A nanobody against a DUF2007 domain

A phenylalanine sat among small aliphatic side chains on a helical face of the target, a DUF2007 domain-containing protein from Alphaproteobacteria, with glutamates bordering the patch. The binder was a nanobody. All structures and outcomes described here came from computation, and none was measured experimentally.

Target sequence: MLTIIATTNPVTLSFAEAVLKSEGIESFIMDQHQSLVDGSIGIIPRRICVLNEDYEEAVAALEAAELGHEIYRD

Starting nanobody: QVQLQESGGGLVQAGGSLRLSCATSTHISSLYYVAWFRQAPGKEREFVAVLSIKRDRTDYANSVKNRFTISRDNAKNTVYLQMNSLKPEDTAVYYCAAATGYYSLAYPGGLANWGQGTQVTVSS

Modelled complex:
């Protein structure tokens, strides 16, 4: 699986997921979890992942939805 | 550039229904997506529903699934949001937005085509 979106913005996350679902592209929401001590306050990015074979179609859908700037790099 | 105008908002009692309209200045078939968002006072804008124009498929936020239905009428250049079983927590300004796929330096970072919004108020 490949990460296509990594964001802390819940509106971006929900809209991107909905775009992929509306195209029939399976997506998976994953939290980036590291061992956190109680009292460590931070916003943990959530990730949308797609299958390797769907990645290019998913990129095209997100670009058509004007979310190209949100696509994960690196 | 696409101009969008929402209408159909108003005051309704809990359990009631409203249908919002989003009139577009261009043929709907030239768009990639039309989506509804909402923003309650003091809160961030949240996603509500999306219609993929090319696929004729929809998706919804979990909070509205099975209560709201997005649809279109190509002849009228209008997208609808049918809202049933309304709750006080549905009270918000509702915005429609359209994705054309065109990159625009004037609108980096988001959908470039938004309506001005229509108020929906659900009383108990």
């Amino acid at each position: 699986m490949l990460t296509i979106i990594a964001t802390t913005n819940p509106v971006t996350l929900s809209f991107a997921e909905a775009v992929l679902k509306s195209e029939g592209i399976e997506s998976f929401i994953m939290d980036q979890h590291q061992s956190l001590v109680d009292g460590s306050i931070g916003i943990i990015p959530r990730r949308i992942c797609v299958l390797n074979e769907d990645y290019e179609e998913a990129v095209a859908a997100l670009e058509a939805a004007e979310l190209g700037h949100e696509i994960y790099r690196d | 550039q696409v101009q969008l105008q929402e209408s159909g908002g108003g005051l309704v009692q809990a359990g009631g229904s409203l249908r919002l309209s989003c009139a577009t200045s261009t043929h709907i078939s030239s768009l990639y997506y039309v989506a509804w968002f909402r923003q309650a006072p003091g809160k961030e804008r949240e996603f509500v529903a999306v219609l993929s124009i090319k696929r004729d498929r929809t998706d919804y936020a979990n909070s509205v699934k099975n209560r709201f239905t997005i649809s279109r009428d190509n002849a009228k250049n209008t997208v609808y949001l049918q809202m049933n079983s309304l709750k006080p927590e549905d009270t918000a300004v509702y915005y429609c937005a359209a994705a054309t796929g065109y990159y625009s330096l004037a609108y980096p970072g988001g959908l470039a085509n938004w309506g001005q919004g229509t108020q929906v108020t659900v009383s108990s």

Numbering ran sequentially along each chain, not by an antibody scheme. In the starting model, that phenylalanine, target F15, met binder F37, F47, V50 and L111. Binder Y33, S52 and R55 made polar contacts with target E23, while CDR3 hydrogen-bonded to target E66. Each variant was made from the best design so far and compared with it.

1. For G to K at position 101, the model expected binding to fall sharply. This CDR3 glycine had grazed target E63, A64 and E66, and the variant could not be placed reliably. Despite the nearby acids, there may have been no room for lysine.

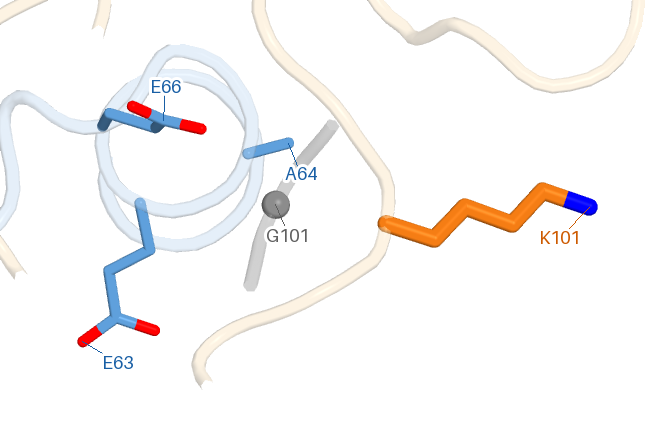
G to K at position 101, with the old residue gray, the new one orange, and target E63, A64 and E66 blue. Here and below, any dashes link polar atoms that lie close in one sampled model; a bond that most other predictions lack is treated as absent in the text.

2. Modeling suggested that V to Q at position 50 greatly loosened binding. The CDR2 valine had rested against target F15 and A18, and no dependable complex emerged with glutamine. A longer, polar side chain probably suited that nonpolar surface poorly.

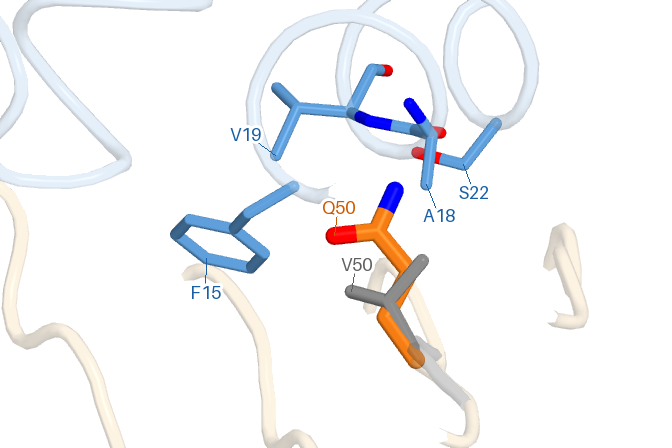
V to Q at position 50, overlaid on the earlier pose beside target F15, A18, V19 and S22.

3. Y to F at position 33 in CDR1, with R to K at position 55 in CDR2, was predicted to favor binding. F33 kept the ring's contacts with target V19, E23, A64 and A65 but gave up the hydrogen bond to E23. K55 retained a salt bridge to target E57 and lost the one to E23. Those polar bonds appeared dispensable, although the contacts did not explain the gain. Both substitutions were carried forward.

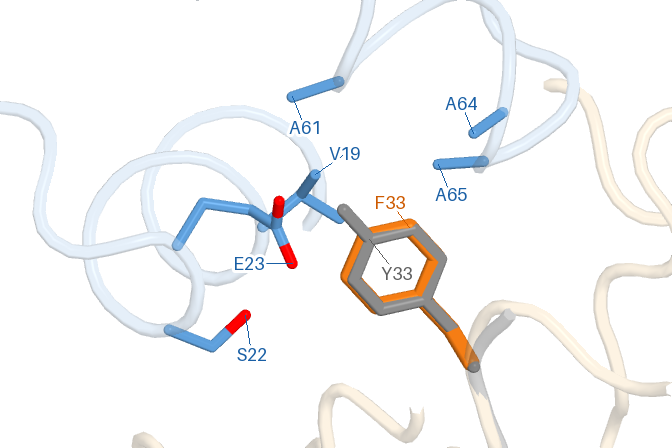
Y to F at position 33, among target V19, E23, A64 and A65.

4. F to N at position 33 was examined with K to S at position 55, and the prediction was much weaker binding. The nanobody adopted a different pose, with N33 against target F28 and S55 hydrogen-bonded to target E26. Losing the ring may have removed an anchor, but the two effects were not separated.

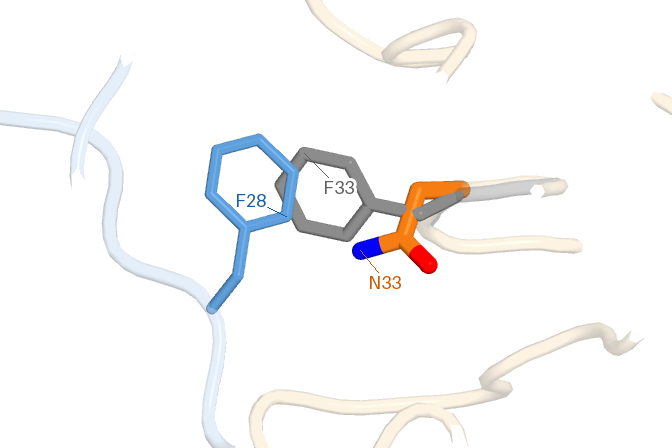
F to N at position 33 beside target F28, with the old binder overlaid on the new pose.

5. For P to L at position 108, binding was expected to fall. Neither residue made lasting contact with the target, so the contacts offered no explanation. Proline may have helped to shape CDR3.

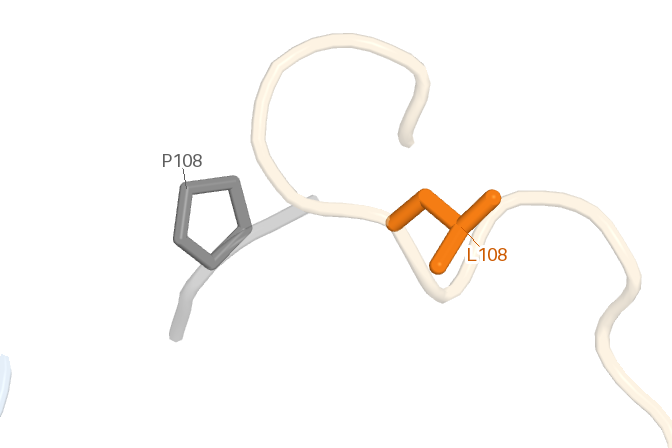
P to L at position 108, with the old binder overlaid on the new pose and no target residue close enough to draw.

6. The model suggested that S to Y at position 52 loosened binding severely. The CDR2 serine had lain against target S22 and hydrogen-bonded to E23, whereas the variant found no convincing placement. The ring was probably too large for this spot.

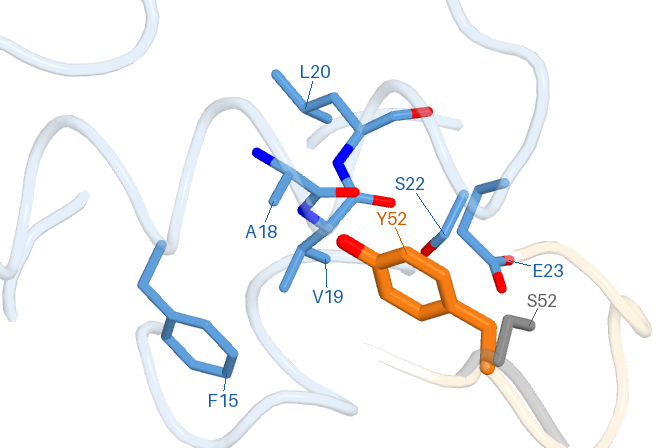
S to Y at position 52, overlaid on the earlier pose near target V19, S22 and E23.

7. F to V at position 33, with Y to R at position 103 in CDR3, strongly disfavored binding in the model, leaving the pose uncertain. Y103 had had no regular partner, while F33 had spanned target V19, E23, A64 and A65. Valine's shorter reach was a plausible cause, though arginine could have contributed.

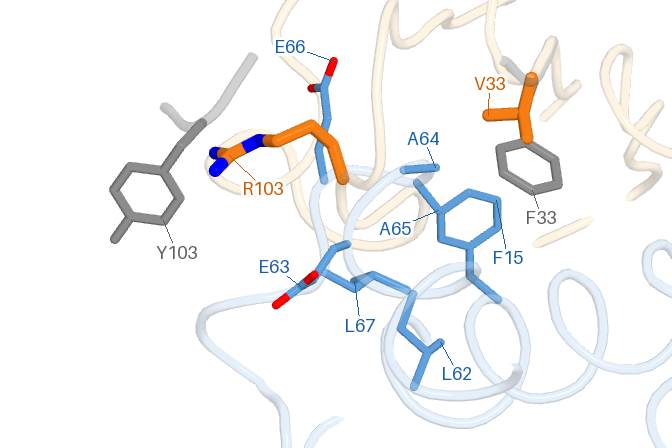
F to V at position 33 and Y to R at position 103, overlaid on the earlier pose with target F15 and L62 through L67.

8. F to Y at position 33 was paired with G to D at position 109, and reduced binding was predicted. The pose shifted, position 33 lost its packing, and position 109 in CDR3 lost its faint contact with target H69 and E70. Since tyrosine had fitted in the starting design, repulsion between the aspartate and target E70 was one possible cause.

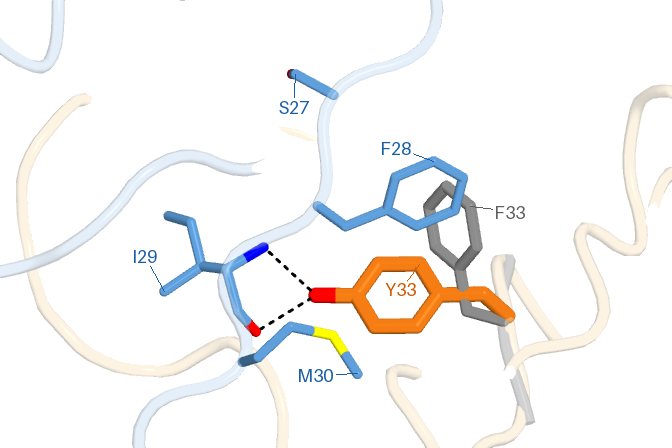
F to Y at position 33 near target S27 through M30, with the old binder overlaid on the new pose.

9. For P to L at position 108 with N to T at position 113, the model expected binding to fall steeply and gave no reliable pose. In CDR3, P108 had lacked a steady partner and N113 had only brushed target E66. The loss exceeded that from leucine alone, suggesting that threonine added harm in this pairing.

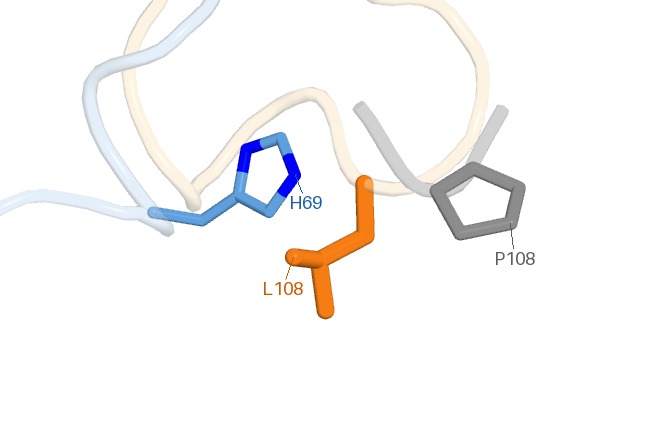
P to L at position 108, overlaid on the earlier pose near target H69.

10. The modeled complex suggested that T to S at position 58, with Y to P at position 102, tightened binding. Position 58 in CDR2 still just reached target S22. In CDR3, P102 settled against target E63, whereas tyrosine had skimmed E66. Binder S104 gained contact with target E66, and binder T100 lost one hydrogen bond to it. Proline may have reshaped the loop, but neither substitution was tested alone. Both were kept.

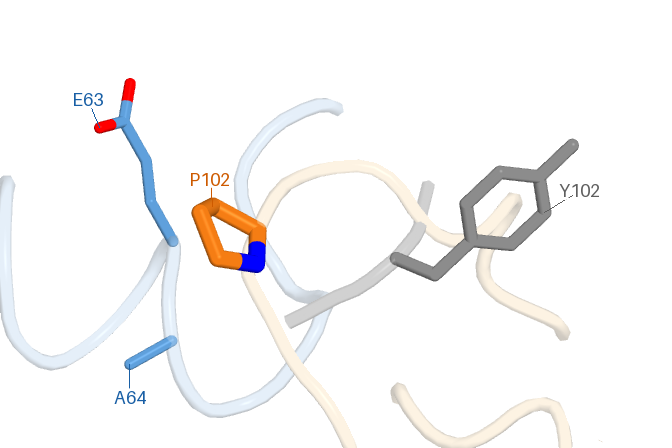
Y to P at position 102 beside target E63 and A64, with the old binder overlaid on the new pose.

11. G to I at position 110, within CDR3, favored binding in the model. Glycine had made only glancing contact with target E66, while isoleucine pressed against target F15. Added nonpolar cover for that ring apparently outweighed the loss of binder S104's contact with target E66. The substitution was carried forward.

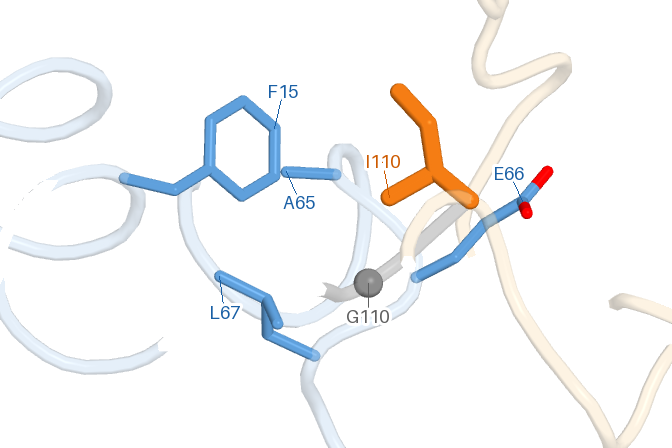
G to I at position 110, with target F15, A65, E66 and L67.

12. Y to F at position 32 was tried with L to R at position 111, and predicted binding dropped greatly. Position 32 in CDR1 stayed against target A64, but R111 in CDR3 lost the leucine's contact with target F15. A charge was probably unwelcome in that hydrophobic cluster.

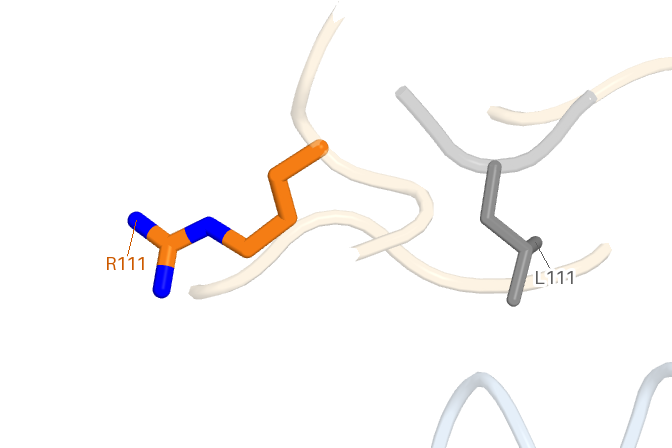
L to R at position 111, with the old binder overlaid on the new pose and no target residue close enough to draw.

13. For K to R at position 55 with I to G at position 110, the model expected binding to fall. K55 by then only leaned on target E23, and arginine restored salt bridges to E23 and E57. Glycine gave up target F15 for slight contact with E66 and H69. The salt bridges seemingly did not repay the lost packing.

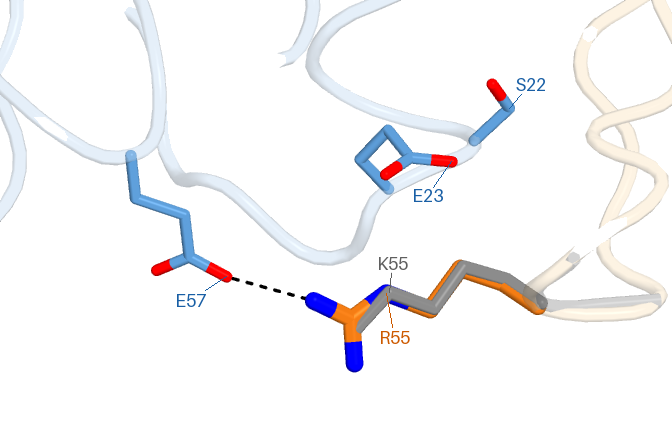
K to R at position 55, with target S22, E23 and E57.

14. The modeled complex suggested that Y to F at position 32 left binding about the same, and it was not adopted. Either ring lay against target A64, so the hydroxyl seemed unimportant. This pointed to R111 as the liability in variant 12.

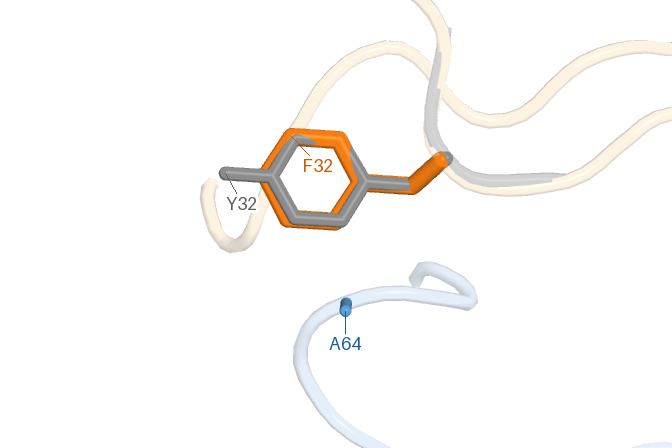
Y to F at position 32, beside target A64.

15. A to K at position 98, within CDR3, was computed to disfavor binding strongly. Both residues had only marginal contact with target E66, which left the loss unexplained. The long, charged side chain may have disturbed the base of the loop.

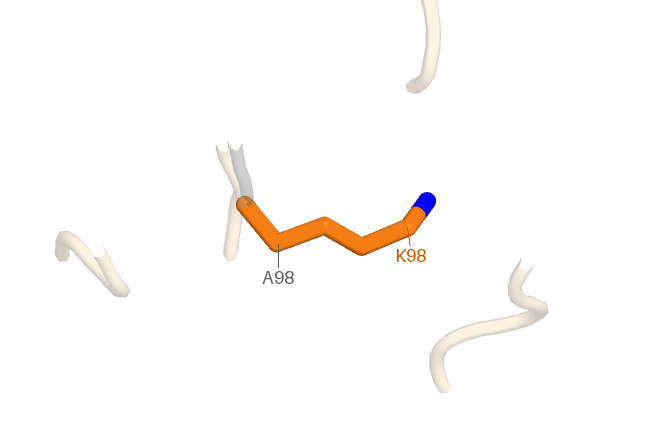
A to K at position 98, with no target residue close enough to draw.

16. G to S at position 101 was examined, and the prediction was reduced binding. Serine kept light contact with target E63 and E66 but not A64. Together with the lysine result, this suggested a tight space or a backbone conformation best suited to glycine.

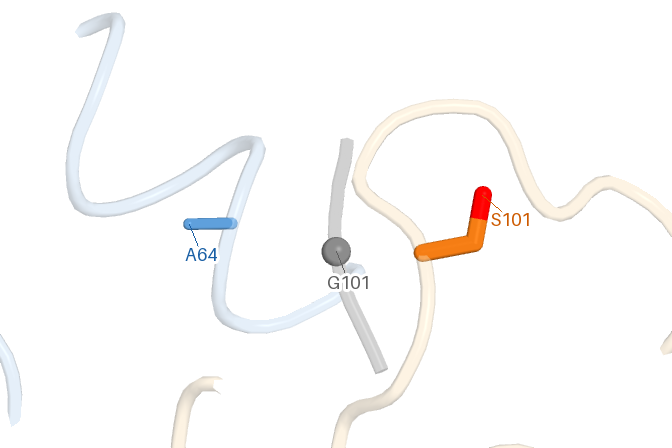
G to S at position 101, beside target A64.

17. For I to R at position 110 with L to F at position 111, the model expected a large fall in binding. F111 still met target F15, but R110 lost the isoleucine's contact with it. Charge again seemed ill suited here, although the bulkier F111 may have shared the blame.

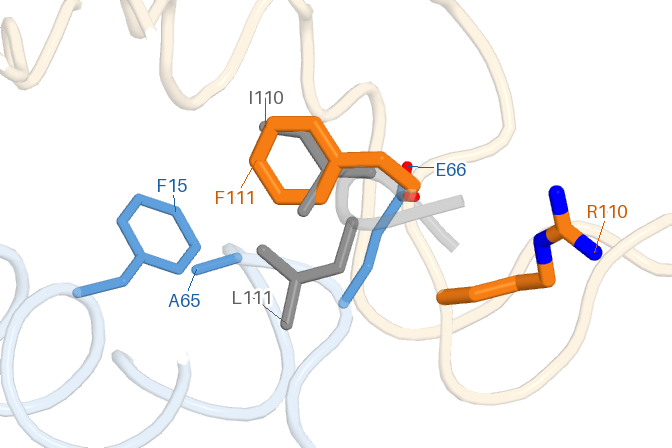
I to R at position 110 and L to F at position 111 near target F15, A65 and E66, with the old binder overlaid on the new pose.

The best design overall was variant 11, with a confidently modeled interface and far better predicted binding than the start. It carried Y to F at position 33, R to K at 55, T to S at 58, Y to P at 102 and G to I at 110.

Final nanobody: QVQLQESGGGLVQAGGSLRLSCATSTHISSLYFVAWFRQAPGKEREFVAVLSIKKDRSDYANSVKNRFTISRDNAKNTVYLQMNSLKPEDTAVYYCAAATGPYSLAYPGILANWGQGTQVTVSS

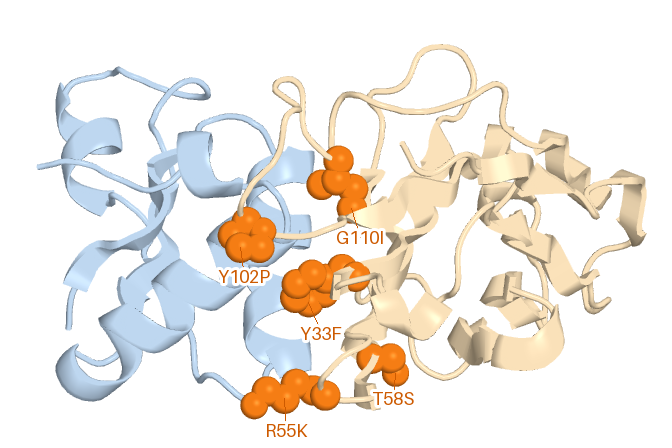
The final complex, with the target pale blue, the binder pale orange and side chains that differ from the start as orange spheres.

The predictions favored a binder that surrounded target F15 with nonpolar side chains, supplied by framework F37 and F47 together with V50, I110 and L111. They also favored an aromatic ring at binder position 33, reaching target V19, A64 and A65, and a small hydrogen-bonding residue at position 52, facing target E23. Either tyrosine or phenylalanine served at binder position 32. CDR3 fared best with A98, G101 and P108 preserved, P102 against target E63, and the T100 backbone bonded to target E66. The predictions argued against polar or charged side chains beside target F15, added bulk at binder positions 52, 98 and 101, and trading hydrophobic packing for salt bridges to the surrounding glutamates.